Designing a minibinder for nitrogen regulatory protein P-II

A glutamate on a strand of nitrogen regulatory protein P-II offers hydrogen-bond acceptors at this target site, near a long, glycine-rich stretch with exposed backbone. A 92-residue minibinder meets both, mainly through its strands.

Target sequence: MEMHKAKRVEIIIEAPMERRLTEALVAAGVTGFTILPVLGGSGRSGVWSREGQVSRAGGMVAFICILKEERLDTLLKRAMPLVAHHIGVVSVTDCDVMRAERF

Starting binder: MRFRQIYEKDNQVQFQLGPFITVVRFYIDPDTGKRRGYVSLWDQAEDVYSPVNVSAEEAEAVLASLRAKEKVKLKTKNPELRRLLRRLNALQ

Predicted structure:
């Protein structure tokens, strides 16, 4: 097993933007990402929870992308316009990945 | 037809009319410490999402009209809010 350096990008955005962000990532050539539900949180929009909600409109989703550093700029150029104009946040961290063939 | 309230908890109230969801939400602007509003309209059938940052007073006016099941008759200089209100009122 080999460890390879990569970037882990976490994008949290309003749930109605899920399809648009998915399309932007695919268009940027990012095909390896995981979409996670967000149960609730505290932030710019105050404290909130999915409890009792019948629609996703007031909630958030999280995208986790792991990619090589040379692909980071392309991802950010496609994702940041969407995130910047909506409730959301992007974070980037360095990581080591065991299965580089998935990049 | 009129929007019906489907959710109210924490800092937001949500309304639905068929495939359309509108959310009225309040928050404290971390830069100024002042209360602000965020109003959105999501057309789930066409997948068109239109959020706008507004004053707390504007958000209160939108909320009051939706609760009263009336068209929103708010005058505003915010062009994004004017566009949202035109779409919202056309649905009702």
């Amino acid at each position: 097993m080999e460890m390879h350096k990569a970037k882990r990008v976490e994008i949290i955005i309003e749930a109605p933007m899920e399809r648009r962000l998915t399309e932007a990532l695919v268009a940027a050539g990012v095909t390896g990402f995981t979409i996670l539900p967000v149960l609730g949180g505290s932030g710019r929009s105050g404290v909130w929870s999915r409890e009792g909600q019948v629609s996703r409109a007031g909630g958030m989703v999280a995208f986790i992308c792991i990619l090589k550093e040379e692909r980071l700029d392309t991802l950010l150029k496609r994702a940041m316009p969407l995130v910047a104009h909506h409730i959301g946040v992007v974070s980037v961290t360095d990581c080591d990945v065991m299965r580089a063939e998935r990049f | 037809m009129r929007f019906r309230q489907i959710y109210e908890k924490d800092n937001q109230v949500q309304f639905q009319l068929g495939p359309f969801i509108t959310v009225v939400r309040f928050y404290i602007d971390p830069d100024t410490g002042k209360r602000r509003g965020y109003v959105s309209l999501w057309d789930q059938a066409e997948d068109v999402y239109s959020p706008v940052n507004v004053s707390a007073e504007e958000a209160e006016a939108v909320l009051a009209s939706l609760r009263a099941k009336e068209k929103v008759k708010l005058k505003t200089k915010n062009p994004e809010l004017r566009r949202l209100l035109r779409r919202l009122n056309a649905l009702q």

Every structure here, and every gain, loss or tie, is a computational estimate rather than a measurement. Each design makes changes to the incumbent, the best binder so far, and is compared with it.

Q: What do Val48Arg and Glu80Asp do to the starting binder?

A: Predicted binding is essentially unchanged, so neither is kept. Either side chain at binder position 48 only grazes target Arg20, and position 80, on the second helix, has no lasting contact.

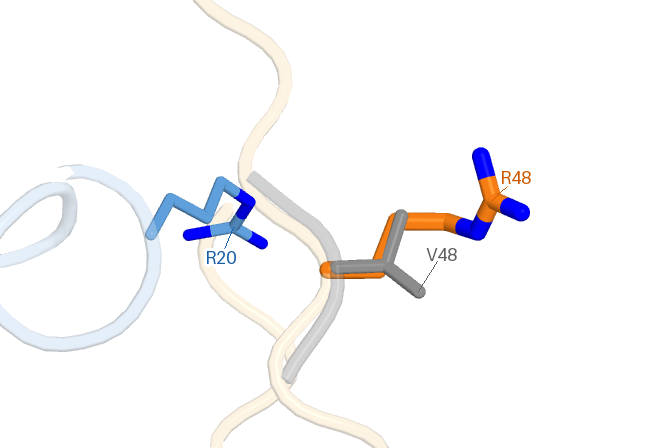
Val48Arg near target Arg20, with the old side chain gray, the new one orange and target residues blue. Each close-up shows one of several predicted models, with close polar atoms joined by dashes; a bond that most other predictions lack is treated as absent in the text.

Q: How do Tyr27Trp, Trp42Gln, Tyr49Lys and Pro51Lys fare?

A: Predicted binding is greatly reduced. In the incumbent, Tyr49 hydrogen-bonds to target Glu14 and rests against Pro16, Met17 and His86. Binder Tyr27 meets target Arg44 and Ser45, Trp42 covers target Pro16 and Ala57, and Pro51 touches target His86. Losing aromatic packing may matter, but the new design cannot be placed reliably.

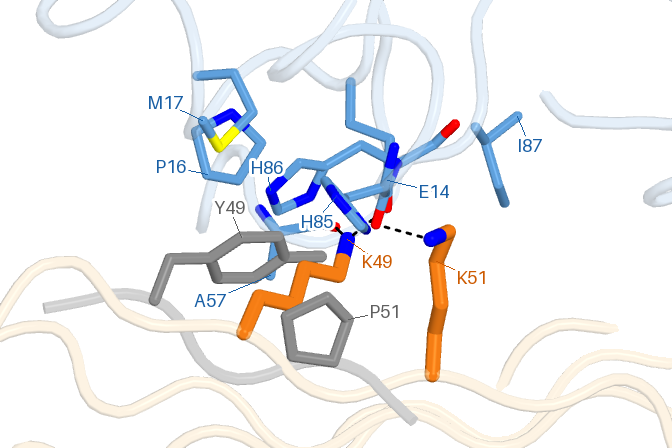
Tyr49Lys and Pro51Lys with target Glu14, Pro16, Met17 and His86.

Q: What about Asn11Phe with Ile21Leu?

A: The pair sharply reduces predicted binding. Binder Asn11, in a loop, hydrogen-bonds to the backbone of target Ser45, while Ile21 lies against target Ala57. A phenylalanine side chain cannot make that bond, though the new arrangement is uncertain and either change could be responsible.

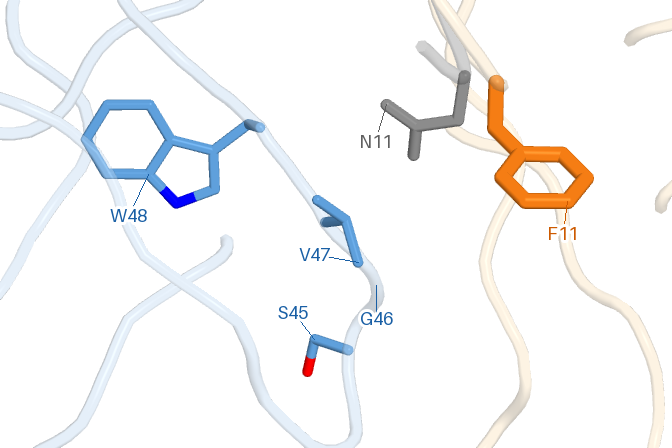
Asn11Phe with target Ser45, Gly46, Val47 and Trp48.

Q: What follows from Gln14Ala and Ile28Leu?

A: Predicted binding is reduced. Alanine removes the second strand's hydrogen bond to target Gln53, while position 28 still just brushes target Arg44. Binder Tyr7 picks up a bond to Gln53, apparently without making up the difference.

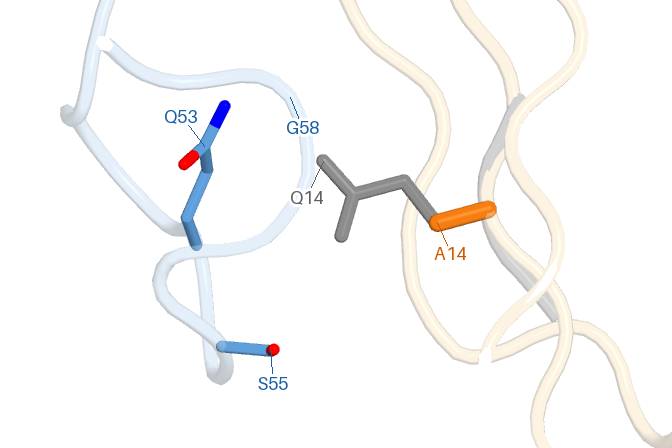
Gln14Ala with target Gln53, Ser55 and Gly58.

Q: And Asp10Val with Tyr38Met?

A: There is a large reduction in predicted binding. The incumbent's Asp10 leans on target Val47 and Trp48, and its Tyr38 hydrogen-bonds to target Glu14 while touching Ile87. Methionine lacks the hydroxyl for that bond, but without a dependable model of the complex the cause stays open.

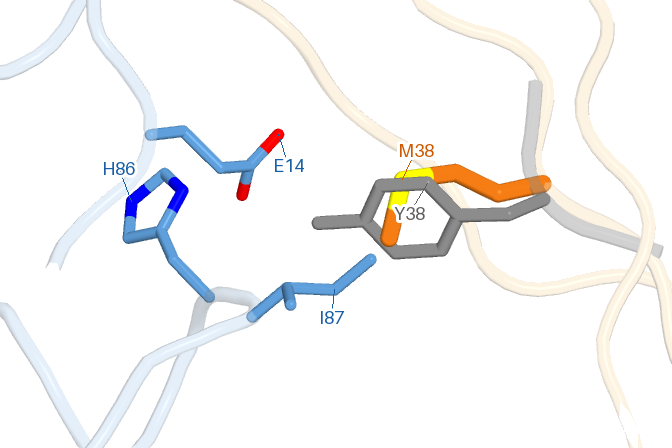
Tyr38Met with target Glu14, His86 and Ile87.

Q: What happens with Pro51Ala, Lys69Gly and Arg87Ile?

A: Predicted binding is improved, and this design becomes the incumbent. On the fifth strand, proline's packing against target His86 gives way to alanine's light touch on His85 and His86, and binder Tyr38 gains a hydrogen bond to His86. The smaller residue may make room, although the other changes, which have no stable target contact, could also contribute.

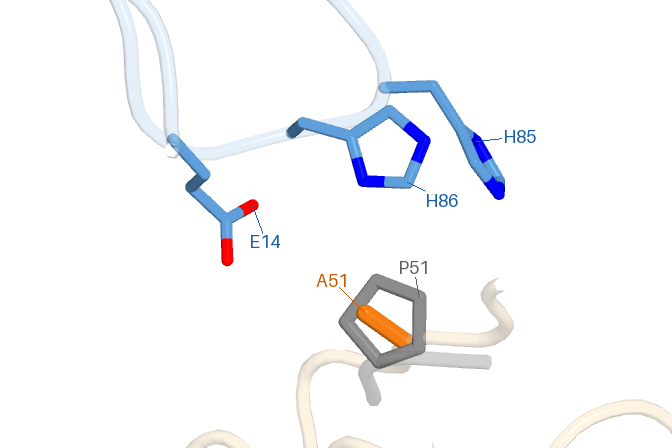
Pro51Ala with target Glu14, His85 and His86.

Q: How do Met1Gly and Phe26Thr compare?

A: They improve predicted binding and are carried forward. Neither new residue holds the target, and position 26 loses its faint contact with target Ser45, so the effect seems indirect. Binder Asp31 gains a salt bridge to target Arg44, Gln12 settles against target Gly58, and Tyr38 bonds to the backbone of target Ile87. Binder Ile21 loses its packing against target Ser55.

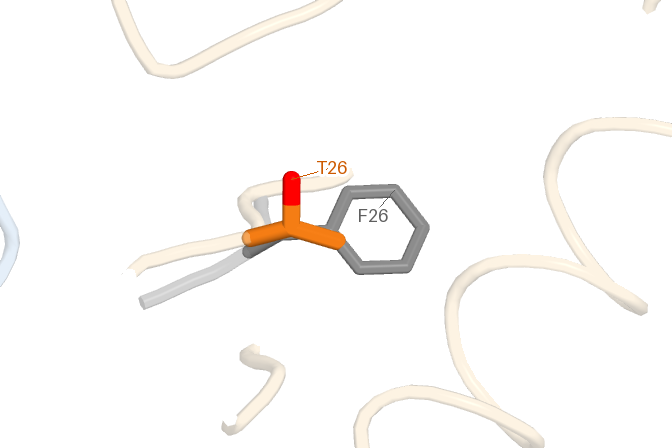
Phe26Thr, with no target residue near enough to draw.

Q: What comes of Tyr7Gln and Asn11Asp?

A: Predicted binding is reduced. On the first strand, Tyr7 lies over target Gly52 and Gln53 and bonds to the backbone of Ser49 and Glu51. Glutamine instead bonds to the Gly52 backbone and touches Gln53 and Val54. Binder Asp11 loses asparagine's bonds to the backbone of target Ser45 and Val47, perhaps partly because its side chain cannot donate a hydrogen bond.

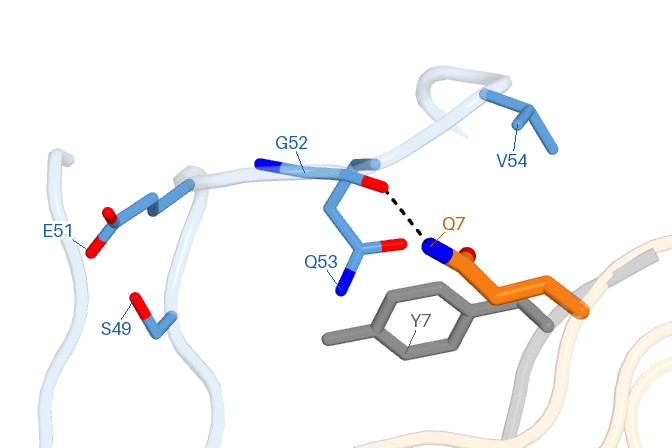
Tyr7Gln with target Ser49, Glu51, Gly52, Gln53 and Val54.

Q: Where do Lys9Ser, Ala68Ser, Glu80Thr and Ile87Arg lead?

A: To reduced predicted binding. Binder Ser9 loses lysine's salt bridge to target Glu51, and nearby Tyr7 loses its bonds to the target backbone. The other changes sit on helices with little or no target contact, so a loosened first strand is a plausible, unproven cause.

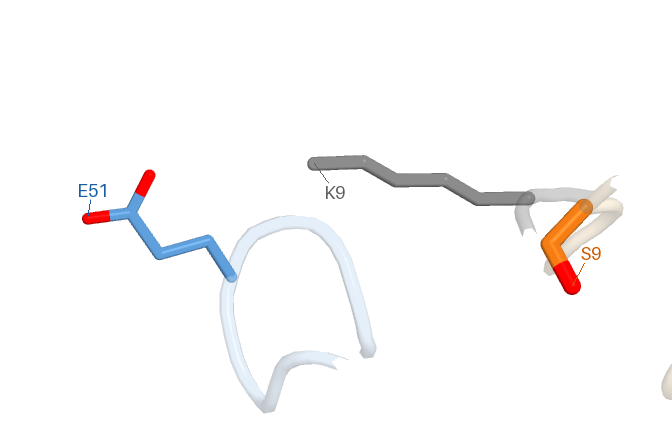
Lys9Ser with target Glu51.

Q: What is the effect of Gln14Asp, Arg25Leu, Tyr27Arg and Glu80Arg?

A: Predicted binding is greatly reduced. The incumbent's Arg25, on the third strand, forms a salt bridge with target Glu14, bonds to the Gly58 backbone and rests on Ile87. Leucine does none of this. Binder positions 14 and 27 also let go and the binder shifts, so the loss may be shared.

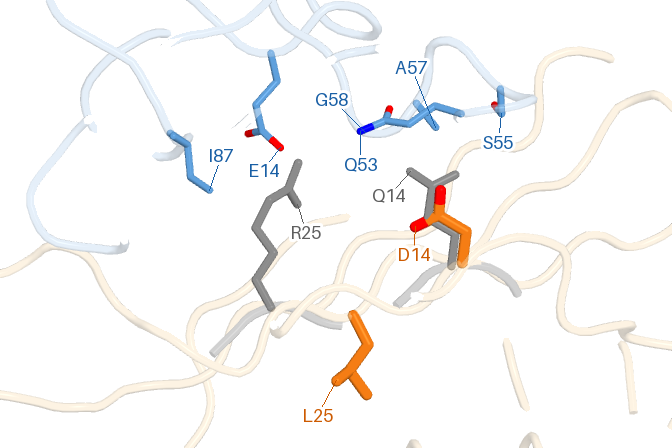
Gln14Asp and Arg25Leu with target Glu14, Gln53, Gly58 and Ile87.

Q: How about Gln14Val, Tyr27Ile and Tyr38Lys?

A: Together they reduce predicted binding steeply. Valine drops the bond to target Gln53, and isoleucine reaches target Ser45 but no longer Arg44. Lysine forms a salt bridge with target Glu14, yet gives up tyrosine's bonds to His86 and the Ile87 backbone. The charge pair seems insufficient compensation.

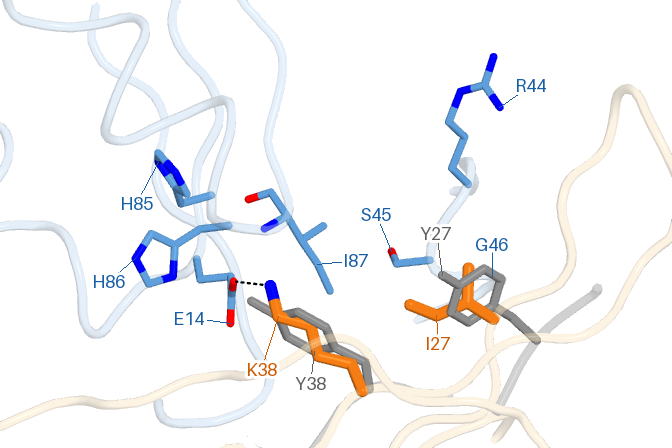
Tyr38Lys and Tyr27Ile with target Glu14, Arg44, Ser45, His86 and Ile87.

Q: What do Arg25Val and Glu80Asn do?

A: Predicted binding is much reduced. Short, branched valine only skims target Ser45, abandoning arginine's contacts with Glu14, Gly58 and Ile87. Since binder Glu80 merely grazes target His85, the missing arginine is the likelier cause.

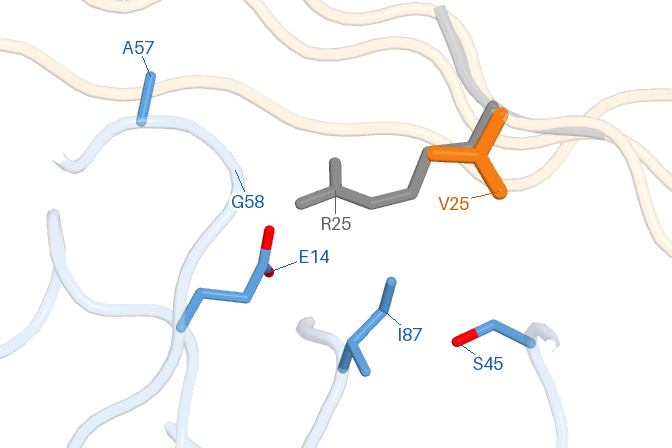
Arg25Val with target Glu14, Ser45, Gly58 and Ile87.

Q: And Tyr7Lys with Pro30Trp?

A: A large reduction in predicted binding follows. Lysine retains only the packing against target Gln53, and binder Gln14 loses its bond to that residue. Loop position 30 meets target Arg44 either way, which suggests that losing the tyrosine ring matters more.

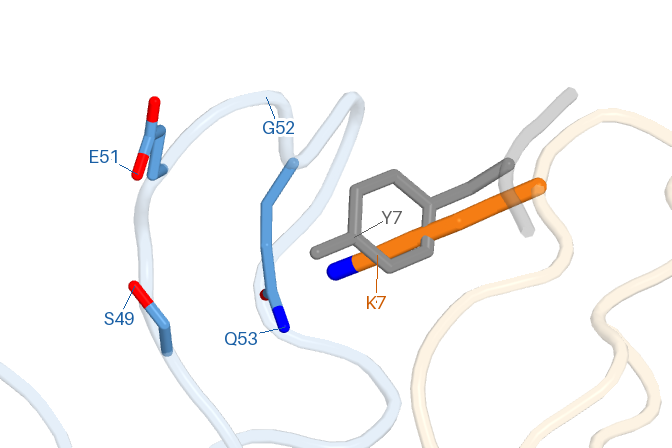
Tyr7Lys with target Ser49, Glu51, Gly52 and Gln53.

Q: How do Gln5Leu, Ile21Val, Ser50Val and Asn78Asp fare?

A: Predicted binding is improved, and all four join the incumbent. Only Val21 touches the target steadily, adding Ser55 to isoleucine's contact with Ala57. Binder Tyr7 loses its bonds to the target backbone but keeps its packing. These contacts do not fully explain the gain.

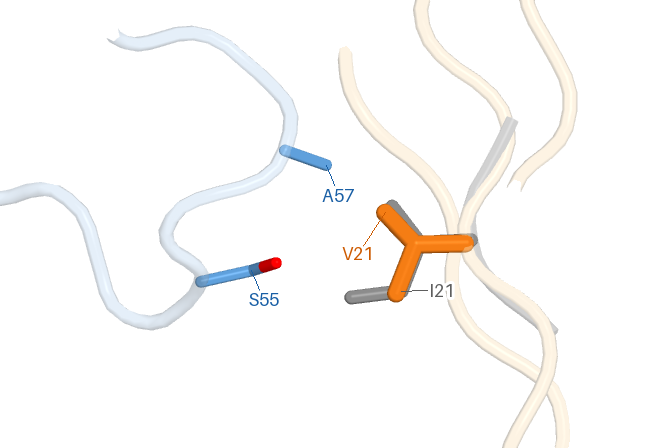
Ile21Val with target Ser55 and Ala57.

Q: What results from Thr22Val, Arg25Lys, Tyr38Arg and Val48Asp?

A: This design has reduced predicted binding. Binder Lys25 keeps the charge but loses the bond to target Gly58 and the close fit against Ile87. Binder Arg38 swaps a hydrogen bond to target Glu14 for a salt bridge. With positions 22 and 48 making little or no contact, shape appears to matter beyond charge.

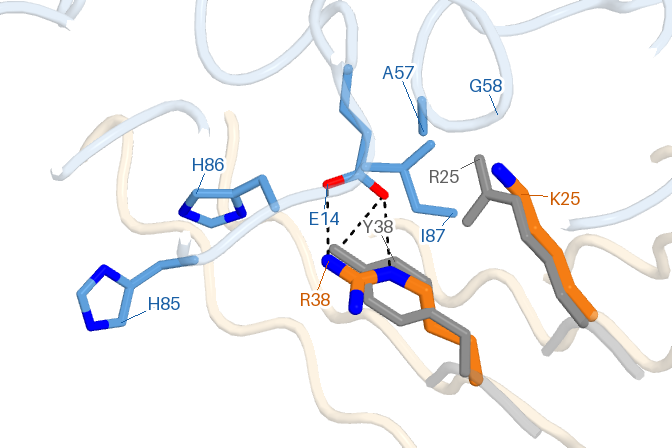
Tyr38Arg and Arg25Lys with target Glu14, Gly58 and Ile87.

Q: What about Gln14Glu, Arg25Leu and Tyr38Arg?

A: Predicted binding is sharply reduced. The new glutamate still bonds to target Gln53, and binder Arg38 pairs with target Glu14. Leucine, however, cannot bond to target Gly58, and binder Gln12 loses its packing there. An arginine at 38 apparently cannot stand in for one at 25.

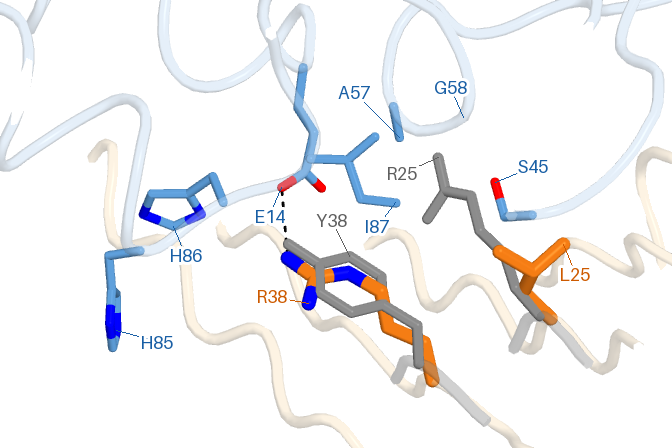
Tyr38Arg and Arg25Leu with target Glu14, Ser45, Gly58 and Ile87.

The best design carries Met1Gly, Gln5Leu, Ile21Val, Phe26Thr, Ser50Val, Pro51Ala, Lys69Gly, Asn78Asp and Arg87Ile. Its predicted binding is greatly improved over the start, and its interface is modelled with confidence.

Final binder: GRFRLIYEKDNQVQFQLGPFVTVVRTYIDPDTGKRRGYVSLWDQAEDVYVAVNVSAEEAEAVLASLRAGEKVKLKTKDPELRRLLRILNALQ

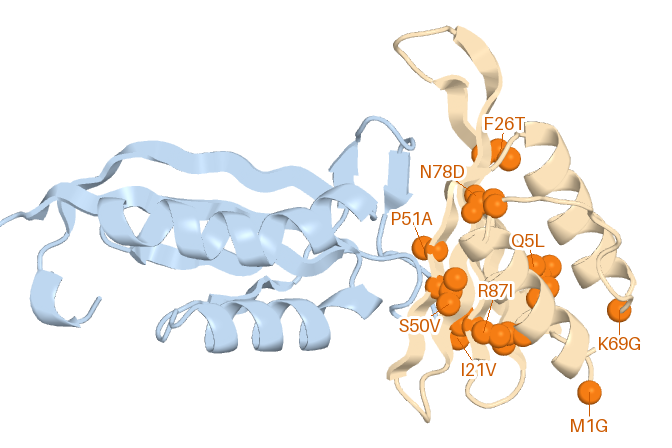
The final complex, with the target pale blue, the binder pale orange and side chains that differ from the start as orange spheres.

The predictions favor a sheet offering aromatic rings and hydrogen-bond donors. Binder Tyr38 and Tyr49 bond to target Glu14, while Arg25 reaches the target's Gly58 backbone and Ile87. The rings of binder Tyr7, Tyr27 and Trp42 cover the target around Gly52, Arg44 and Pro16, respectively. Amides at binder positions 11, 12 and 14 bond to target Ser45, Gly58 and Gln53. Compact valines at 21 and 23 fit against target Ala57, aspartates at 29 and 31 pair with target Arg44, and another at 47 pairs with target Arg19 and Arg20.

They disfavor designs that replace binder Arg25, trade interface tyrosines for flexible or charged side chains, or remove the amides at 11 and 14. Because changes come in groups, each preference is an inference, but every design with improved predicted binding keeps these residues and varies those around them.